Substitutions in an antibody Fv against a bacterial acyltransferase

The starting design was an antibody Fv set against strands and loops in the C-terminal part of a bacterial acyltransferase sequence. All structures here were modeled, and the binding outcomes were predicted from them rather than measured.

Target: MNGALVMAEERIEIGSHCLISWNVGIADSDFHPLAPAQRIIDAHALAPFFKDRPPRPALRTAPVIISDNVWIGMNAIILKGVTIGENSVVAAGAVVTKSVPANVVVAGNPAVVTKQLDAS

Starting design: VH: QVQLQQSGPRLVRPSQTLSLTCAISGDSITTRGEAWSWIRQSPSRGLEWLGRTTYFDSVTNDYAVSVKSRITVNPDTSRNQFTLQLNSVTPEDTALYYCARGIYPGVALYFDYWGQGTLVTVSS VL: QSALTQPASVSGSPGQSITISCTGTSSVIAFLDSLSWYQQHPDKAPKVLLYDVNERPSGVSSRFSGSKSGNTASLTISGLQAEDQADYHCSSPTGSSNSVFGGGTKLTVL

Here is the predicted structure of the unmutated complex.
Amino acid sequence: MNGALVMAEERIEIGSHCLISWNVGIADSDFHPLAPAQRIIDAHALAPFFKDRPPRPALRTAPVIISDNVWIGMNAIILKGVTIGENSVVAAGAVVTKSVPANVVVAGNPAVVTKQLDAS
Amino acid sequence: QVQLQQSGPRLVRPSQTLSLTCAISGDSITTRGEAWSWIRQSPSRGLEWLGRTTYFDSVTNDYAVSVKSRITVNPDTSRNQFTLQLNSVTPEDTALYYCARGIYPGVALYFDYWGQGTLVTVSS
Amino acid sequence: QSALTQPASVSGSPGQSITISCTGTSSVIAFLDSLSWYQQHPDKAPKVLLYDVNERPSGVSSRFSGSKSGNTASLTISGLQAEDQADYHCSSPTGSSNSVFGGGTKLTVL
């Protein structure tokens, strides 16, 4: 795991022959609601010192699938609902917000295709 | 400004090779991160992507699984064009063939410029 | 069996808004955030209307808009005009290197 953080609320699948480098974050959740009023409720629900804390609002989740022979560079972040196609490379420090097809290199925040790989 | 001009025979006999050419003006086939595709259209299958050639630092080709054993897409940088060769054709390969430029705004291509189309008939 | 399913036809009257759906199967569901839409008039090549669900290339009218909910993407044409009568195709990447197209939708302007 090389110091990777994998946070599964629904499902994270990792294929065979993957190389996952240091400080990679993989999460299938938004962790907190985007709506400001719901986020205040979530903060109250998580506060250990408040009496009569409310239940947490529902979280948005979507599965993450890392296909076979994927290489994820150090400090990369893979967000909810992303499938990374086989043989693809996520460059160091990339933030992957959308699913990546097979046989490409993606880089940046948000990650974009910077190379096409030969599948042979 | 970008234009794709197709050429090639419109009638091909079964078992022969279908060959088409797409000439590019207003852009270069070596422009980094652009992909040059062949797409065909038939009443029974609609639009069907066949394959592409992409240049980043070198040429990379990708082909649809359905035709992978029979297809070649070749760039010709000196003539600023690319070709389709589809071997061992059958009447099921009868279609309207397009070339198209694909561009990456992010993680996926969309096809922003298309050739005029070439109707290729495969029959005896 | 197409990985993207579209209705065969839709119709509308001038000035109305209409919506064309494109539903993905399991092989493309994860990739629908990269879905594109194409307009094709008779005897013409397709022309891109939208990419990445709702992004318009330069020169495309704001009457064309896109959305996605669950496994279905939608193209909405507001202020329908006679020249909008055409075939409409959706397209998505897959987990392999392939691009796939829906079967197309014929829009009739009444």
């Amino acid at each position: 795991m090389n110091g990777a953080l994998v946070m599964a609320e629904e499902r994270i699948e990792i294929g065979s022959h993957c190389l996952i480098s240091w400080n990679v974050g993989i999460a299938d959740s938004d962790f907190h609601p985007l709506a400001p009023a719901q986020r205040i409720i979530d903060a109250h629900a998580l506060a250990p010192f408040f009496k009569d804390r409310p239940p947490r609002p529902a979280l948005r989740t979507a599965p993450v699938i890392i296909s076979d022979n994927v290489w994820i560079g150090m400090n990369a972040i893979i967000l909810k609902g992303v499938t990374i196609g086989e043989n693809s490379v996520v460059a160091a420090g990339a933030v992957v917000t959308k699913s990546v097809p097979a046989n490409v290199v993606v880089a940046g925040n948000p990650a974009v295709v910077t190379k096409q790989l030969d599948a042979s | 400004q970008v234009q794709l001009q197709q050429s090639g025979p419109r009638l091909v006999r079964p078992s022969q090779t279908l060959s088409l050419t797409c000439a590019i003006s207003g852009d270069s086939i070596t422009t980094r991160g652009e992909a040059w595709s062949w797409i065909r259209q038939s009443p029974s299958r609609g639009l069907e992507w066949l394959g592409r050639t992409t240049y980043f630092d070198s040429v990379t080709n990708d082909y649809a699984v359905s035709v992978k054993s029979r297809i070649t897409v070749n760039p010709d940088t000196s003539r600023n064009q690319f070709t389709l060769q589809l071997n061992s054709v059958t009447p099921e390969d009868t279609a309207l063939y397009y070339c198209a430029r694909g561009i990456y705004p992010g993680v996926a291509l969309y096809f922003d410029y298309w050739g005029q189309g070439t109707l290729v008939t495969v029959s005896s | 069996q197409s990985a993207l399913t579209q209705p065969a036809s839709v119709s509308g009257s001038p000035g109305q808004s209409i919506t064309i759906s494109c539903t993905g199967t399991s092989s493309v569901i994860a990739f629908l955030d990269s879905l594109s839409w194409y307009q094709q008039h008779p005897d013409k090549a397709p022309k891109v209307l939208l990419y990445d669900v709702n992004e318009r290339p330069s020169g495309v009218s704001s009457r064309f808009s896109g959305s996605k909910s669950g496994n279905t993407a939608s193209l909405t044409i507001s202020g329908l005009q006679a020249e909008d009568q055409a075939d409409y195709h959706c397209s998505s990447p897959t987990g392999s290197s392939n691009s796939v197209f829906g079967g197309g939708t014929k829009l009739t302007v009444l």

Numbering is sequential along each chain, not by an antibody scheme, and binder residues are marked heavy or light. In CDR-H2, heavy F56 lay along target V113 to Q116, and heavy T60 rested on target Q116 and D118. In CDR-H3, heavy Y104 and G106 met target V113, while heavy V107 leaned on target K98. The light chain reached target T83, K98, S99 and A102. Each step changed the parent, meaning the best design so far.

Step 1. Light A30S/F31H altered CDR-L1, where the alanine's backbone had hydrogen-bonded to target S99 and the phenylalanine had covered target T83 and S99. The predicted effect was negative, and the pair was dropped. The variant could not be placed reliably on the target. A smaller, more polar ring may have packed less well, though the serine could also have contributed.

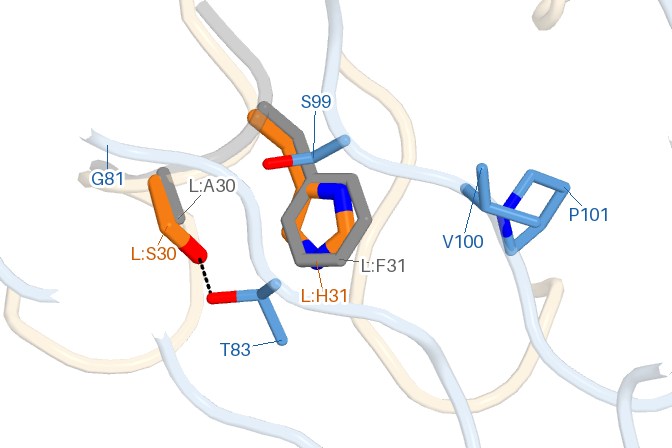
Light A30S/F31H, with old side chains in gray, new ones in orange, and target residues including T83 and S99 in blue. Only one of the repeated predictions is pictured each time, with dashes for its possible hydrogen bonds; the text follows the consensus of the predictions, so the two can differ.

Step 2. Heavy V107W enlarged the CDR-H3 residue that lay against target K98. This brought a large predicted loss, so valine stayed. No dependable model of the complex emerged, but the bulky indole probably did not fit the space that valine occupied.

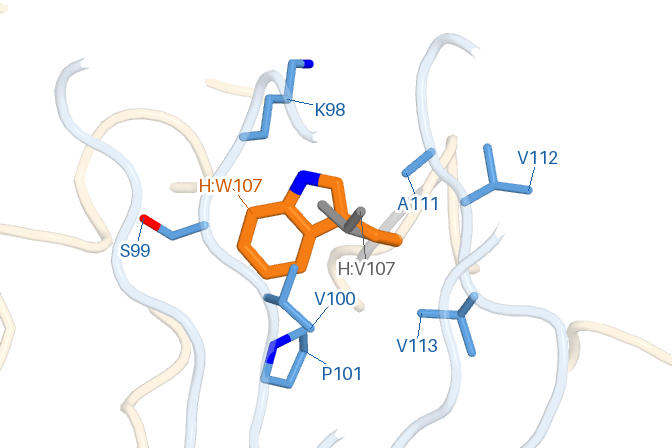
Heavy V107W beside target K98, V112 and V113.

Step 3. Heavy G106E/light A30L replaced small residues whose backbones had hydrogen-bonded to target V113 and S99, respectively. Predicted affinity was far lower, and the parent was retained. The binding geometry became uncertain. Glycine lets backbones approach closely, which glutamate may have prevented, although its effect was not separated from the leucine's.

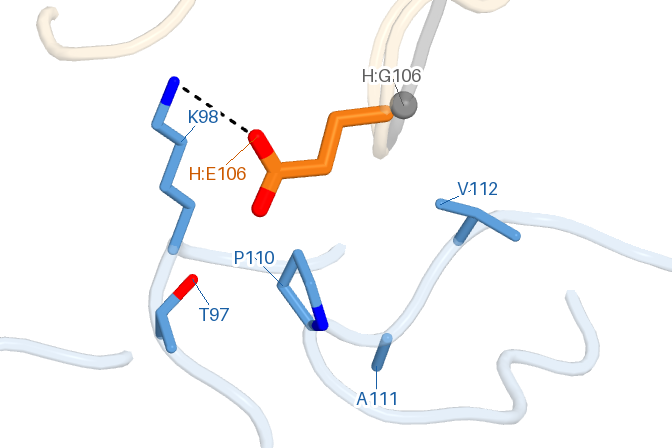
Heavy G106E near target K98, A111 and V112.

Step 4. Heavy Y104I/light G95Y changed CDR-H3 and CDR-L3. The tyrosine had touched target V113 and hydrogen-bonded to target Q116, and the glycine had paired backbones with target A102. The combination was expected to hurt greatly and was discarded. No trustworthy contacts could be read. A large ring in place of glycine might have distorted the light-chain loop, but either substitution could have been responsible.

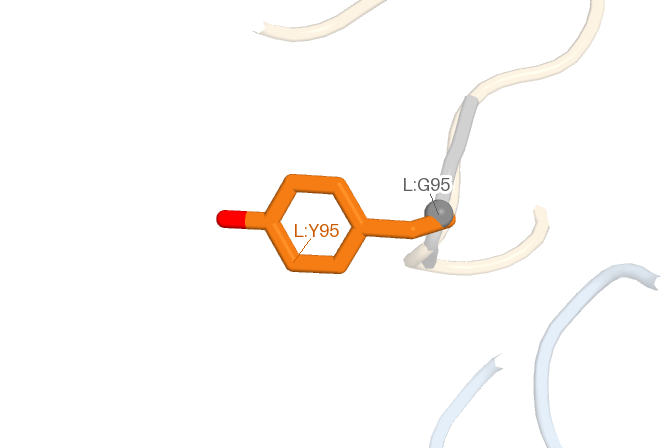
Light G95Y, with no target residue near enough to be drawn.

Step 5. Heavy P105K/Y110F changed CDR-H3 at a proline that grazed target V112 and a tyrosine with no lasting target contact. Predicted affinity was higher, and this variant became the parent. Neither new residue held a steady contact with the target, so the contacts did not explain the result.

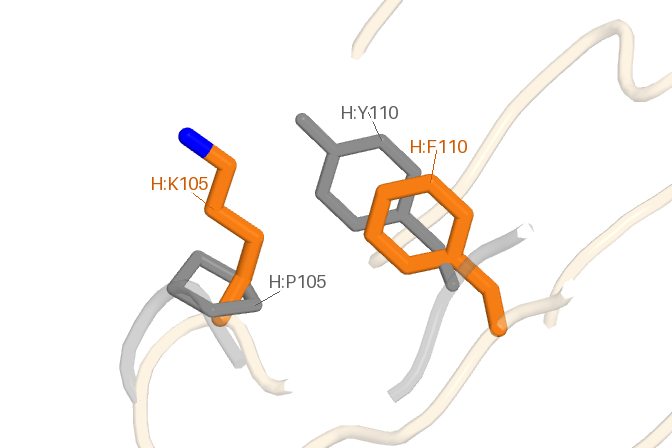
Heavy P105K/Y110F, with no target residue within drawing range.

Step 6. Heavy Y104Q/V107A replaced the CDR-H3 side chains that rested on target V113 and K98, respectively. The predicted effect was strongly negative, and neither substitution was kept. Modeling gave no convincing placement. Making one side chain more polar while shortening the other plausibly removed too much nonpolar surface.

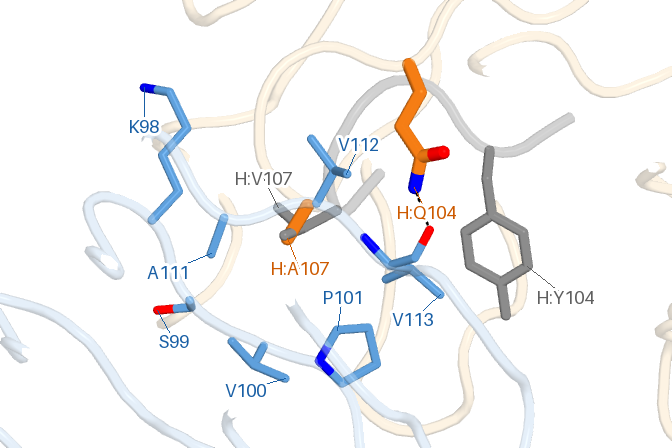
Heavy Y104Q/V107A with target K98, V112 and V113.

Step 7. Heavy N61R lengthened a CDR-H2 residue that had only brushed target Q116. It was expected to help and was carried forward. The arginine's backbone hydrogen-bonded to target D118 and to the backbone of target A119, while heavy D62 settled against target N103. Because the new bonds used the main chain, arginine probably acted indirectly, perhaps through attraction toward the acidic target D118.

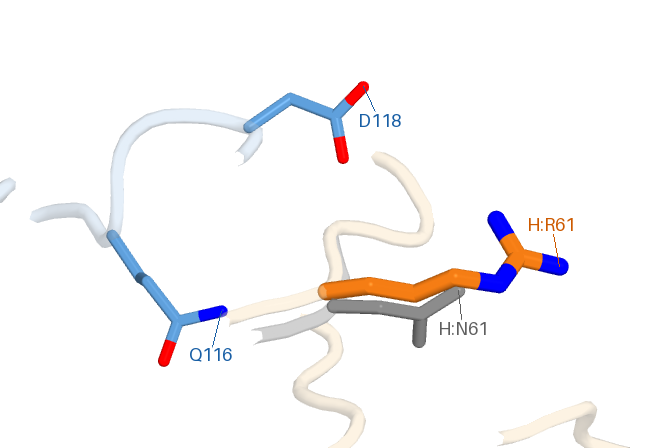
Heavy N61R near target Q116 and D118.

Step 8. Heavy T60W/light A30Q enlarged a residue on each chain. The threonine had hydrogen-bonded to the backbone and side chain of target Q116 and touched target L117 and D118, while the alanine's backbone had bonded to target S99. The result was a predicted loss, leaving the parent in place. Glutamine kept that backbone bond and added hydrogen bonds to target P63, G81 and T83. Tryptophan kept the packing but not the bonds to target Q116. Heavy T54 also lost its bond to target Q116, as did heavy R61 to target D118. The disruption in CDR-H2 apparently outweighed the added light-chain contacts.

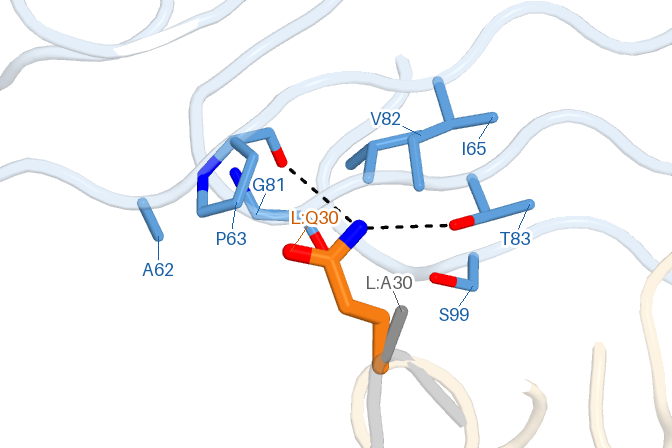
Light A30Q among target P63, G81, T83 and S99.

Step 9. Light D52L removed a charge from CDR-L2. The aspartate had formed a salt bridge with target K98 in the starting design but hardly reached it in the parent. Predicted affinity was about the same, and aspartate was retained. Leucine also just grazed the lysine, and heavy Y104 lost its hydrogen bond to target Q116. The charge pair seemed to contribute little in this parent.

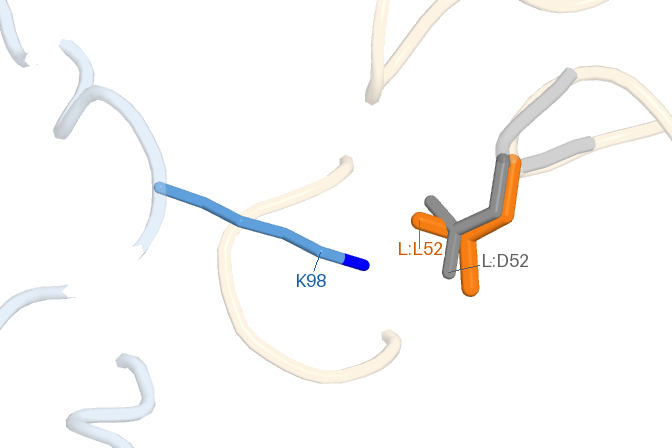
Light D52L beside target K98.

Step 10. Heavy Y104L replaced the ring that lay on target V113 and hydrogen-bonded to target Q116. The predicted effect was roughly neutral, so the parent stood. Leucine preserved the packing, but its own position and heavy T54 both lost bonds to target Q116. Heavy R61, Y63 and K68 gained contacts at target A119 or S120. These may have compensated, or nonpolar contact may have mattered more here than the tyrosine hydroxyl.

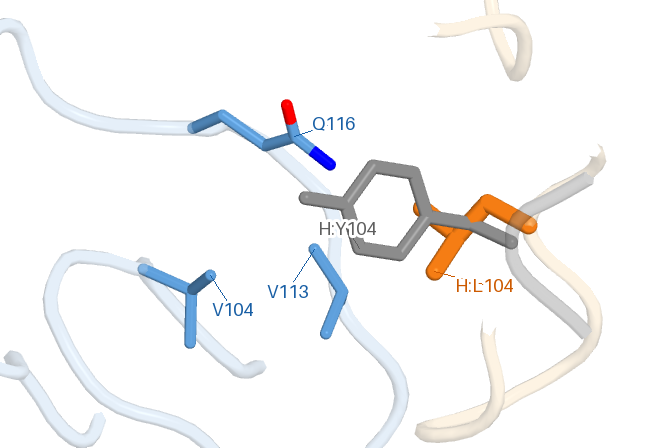
Heavy Y104L with target V104, V113 and Q116.

Step 11. Heavy R61I put a branched, nonpolar residue where arginine's backbone had bonded to target D118 and A119. Predicted affinity was lower, and arginine stayed. Isoleucine made no persistent contact. Hydrogen bonds from heavy T54 and T60 to target Q116, and from heavy D62 to target N103, also disappeared. Heavy F56 regained contact with target V113 and light D52 its salt bridge, apparently too little to offset the loosened CDR-H2.

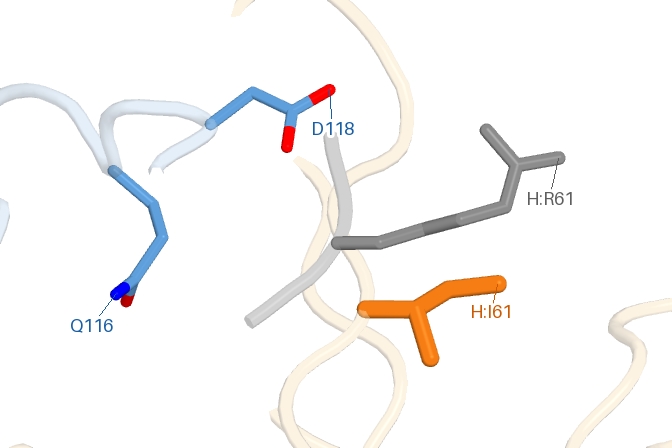
Heavy R61I near target Q116 and D118.

Step 12. Heavy R32N/R61N replaced a CDR-H1 arginine that skimmed target T114 and the CDR-H2 arginine bonded to target D118 and A119. The pair was expected to hurt and was set aside. Heavy N32 had no stable contact, heavy N61 only brushed target D118, and heavy T54 and T60 lost bonds to target Q116, although heavy D62 gained one. Reversing step 7 could account for this, leaving the role of heavy R32 unresolved.

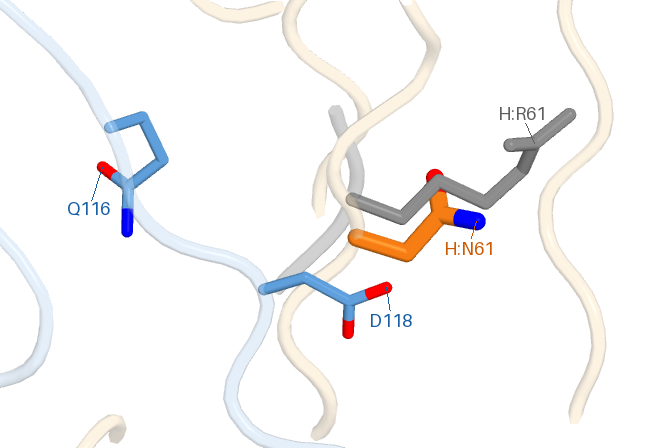
Heavy R61N near target Q116 and D118.

Step 13. Heavy D57T/R61T removed opposite charges from CDR-H2, where the aspartate had lightly touched target K115 and the arginine had bonded to target D118 and A119. A predicted loss followed, and the parent was kept. Heavy T57 still grazed the lysine, while heavy T61 made only glancing contact along target Q116 to A119. The missing backbone bonds were a likely cause, though neither substitution was tried alone.

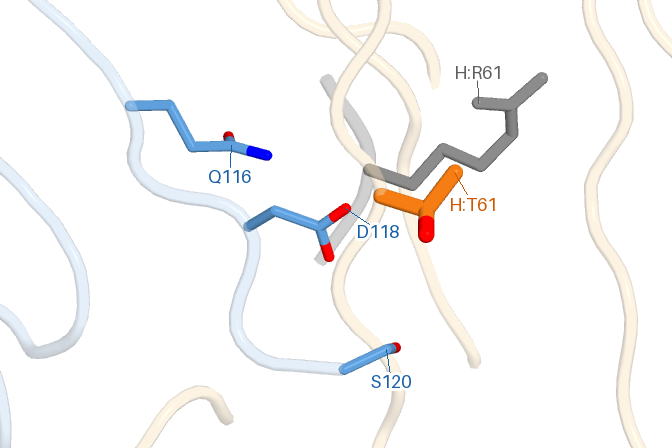
Heavy R61T with target Q116, D118 and S120.

Step 14. Heavy T60V exchanged a hydroxyl for a methyl on the residue that hydrogen-bonded to target Q116 and lay against target L117 and D118. The predicted effect was negative, so threonine remained. Valine packed against the same residues without hydrogen bonds. Heavy T54 and R61 lost theirs too, while heavy D62 gained one to target Q116. Since valine and threonine are similar in shape, the hydroxyl probably supported the surrounding polar network.

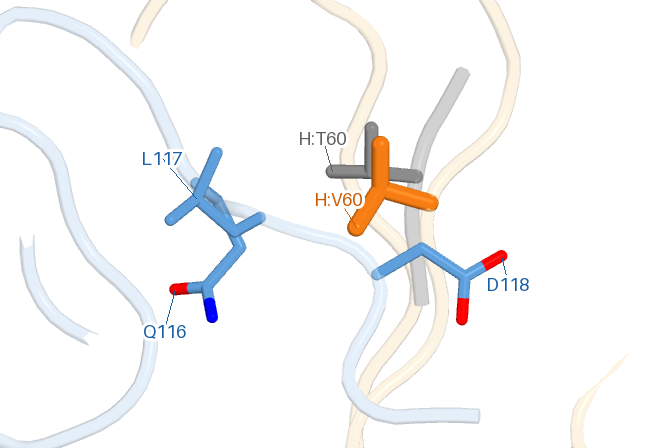
Heavy T60V against target Q116, L117 and D118.

Step 15. Heavy V59L/Y104F changed a CDR-H2 valine with no consistent target contact and the tyrosine that touched target V113 and bonded to target Q116. The pair gave a predicted gain and was adopted. Leucine made no steady contact, and phenylalanine stayed on target V113 without the hydrogen bond. Heavy F56 gained packing on target V113, heavy Y63 met target A119, and the heavy T60 backbone bonded to target Q116. The heavy chain may have seated more closely, but neither substitution could be credited alone.

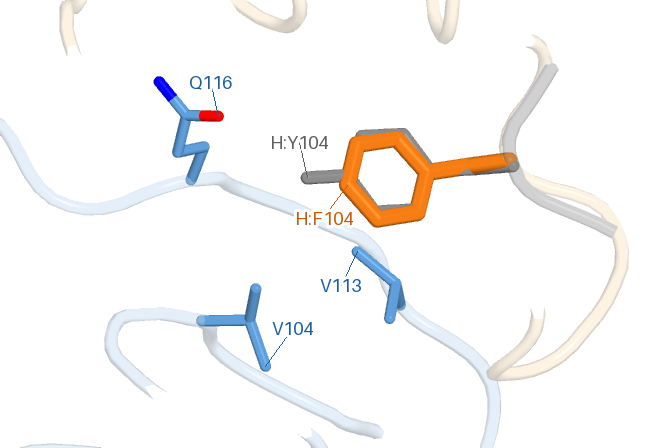
Heavy Y104F with target V104, V113 and Q116.

The best design overall carried heavy V59L/N61R/Y104F/P105K/Y110F, from steps 5, 7 and 15, with the light chain unchanged. Its predicted affinity was far higher than that of the start, and its interface was modeled with confidence.

Final design: VH: QVQLQQSGPRLVRPSQTLSLTCAISGDSITTRGEAWSWIRQSPSRGLEWLGRTTYFDSLTRDYAVSVKSRITVNPDTSRNQFTLQLNSVTPEDTALYYCARGIFKGVALFFDYWGQGTLVTVSS VL: QSALTQPASVSGSPGQSITISCTGTSSVIAFLDSLSWYQQHPDKAPKVLLYDVNERPSGVSSRFSGSKSGNTASLTISGLQAEDQADYHCSSPTGSSNSVFGGGTKLTVL

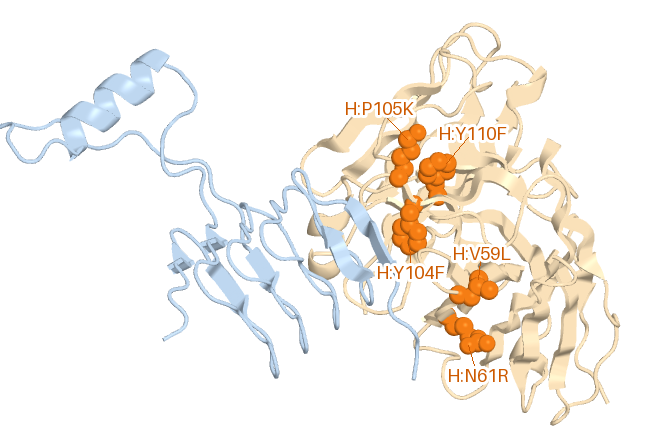
The final complex, with the target in pale blue, the binder in pale orange, and side chains that differ from the start as orange spheres.

Against this target, the predictions favored a polar network around target Q116, supplied by heavy R52, T54 and T60, with the heavy F56 ring alongside. They preferred threonine's small, hydroxyl-bearing side chain at heavy 60 and arginine at heavy 61, whose backbone reached target D118 and A119. In CDR-H3, they favored an aromatic ring or leucine at heavy 104 against target V113, and compact valine at heavy 107 against target K98. They argued against bulk at heavy 107, nonpolar replacements at heavy 60, and giving up heavy R61. On the less certain evidence of paired substitutions, they also favored keeping light F31 aromatic and leaving heavy G106, light A30 and light G95 small, where the binder's backbone met the target.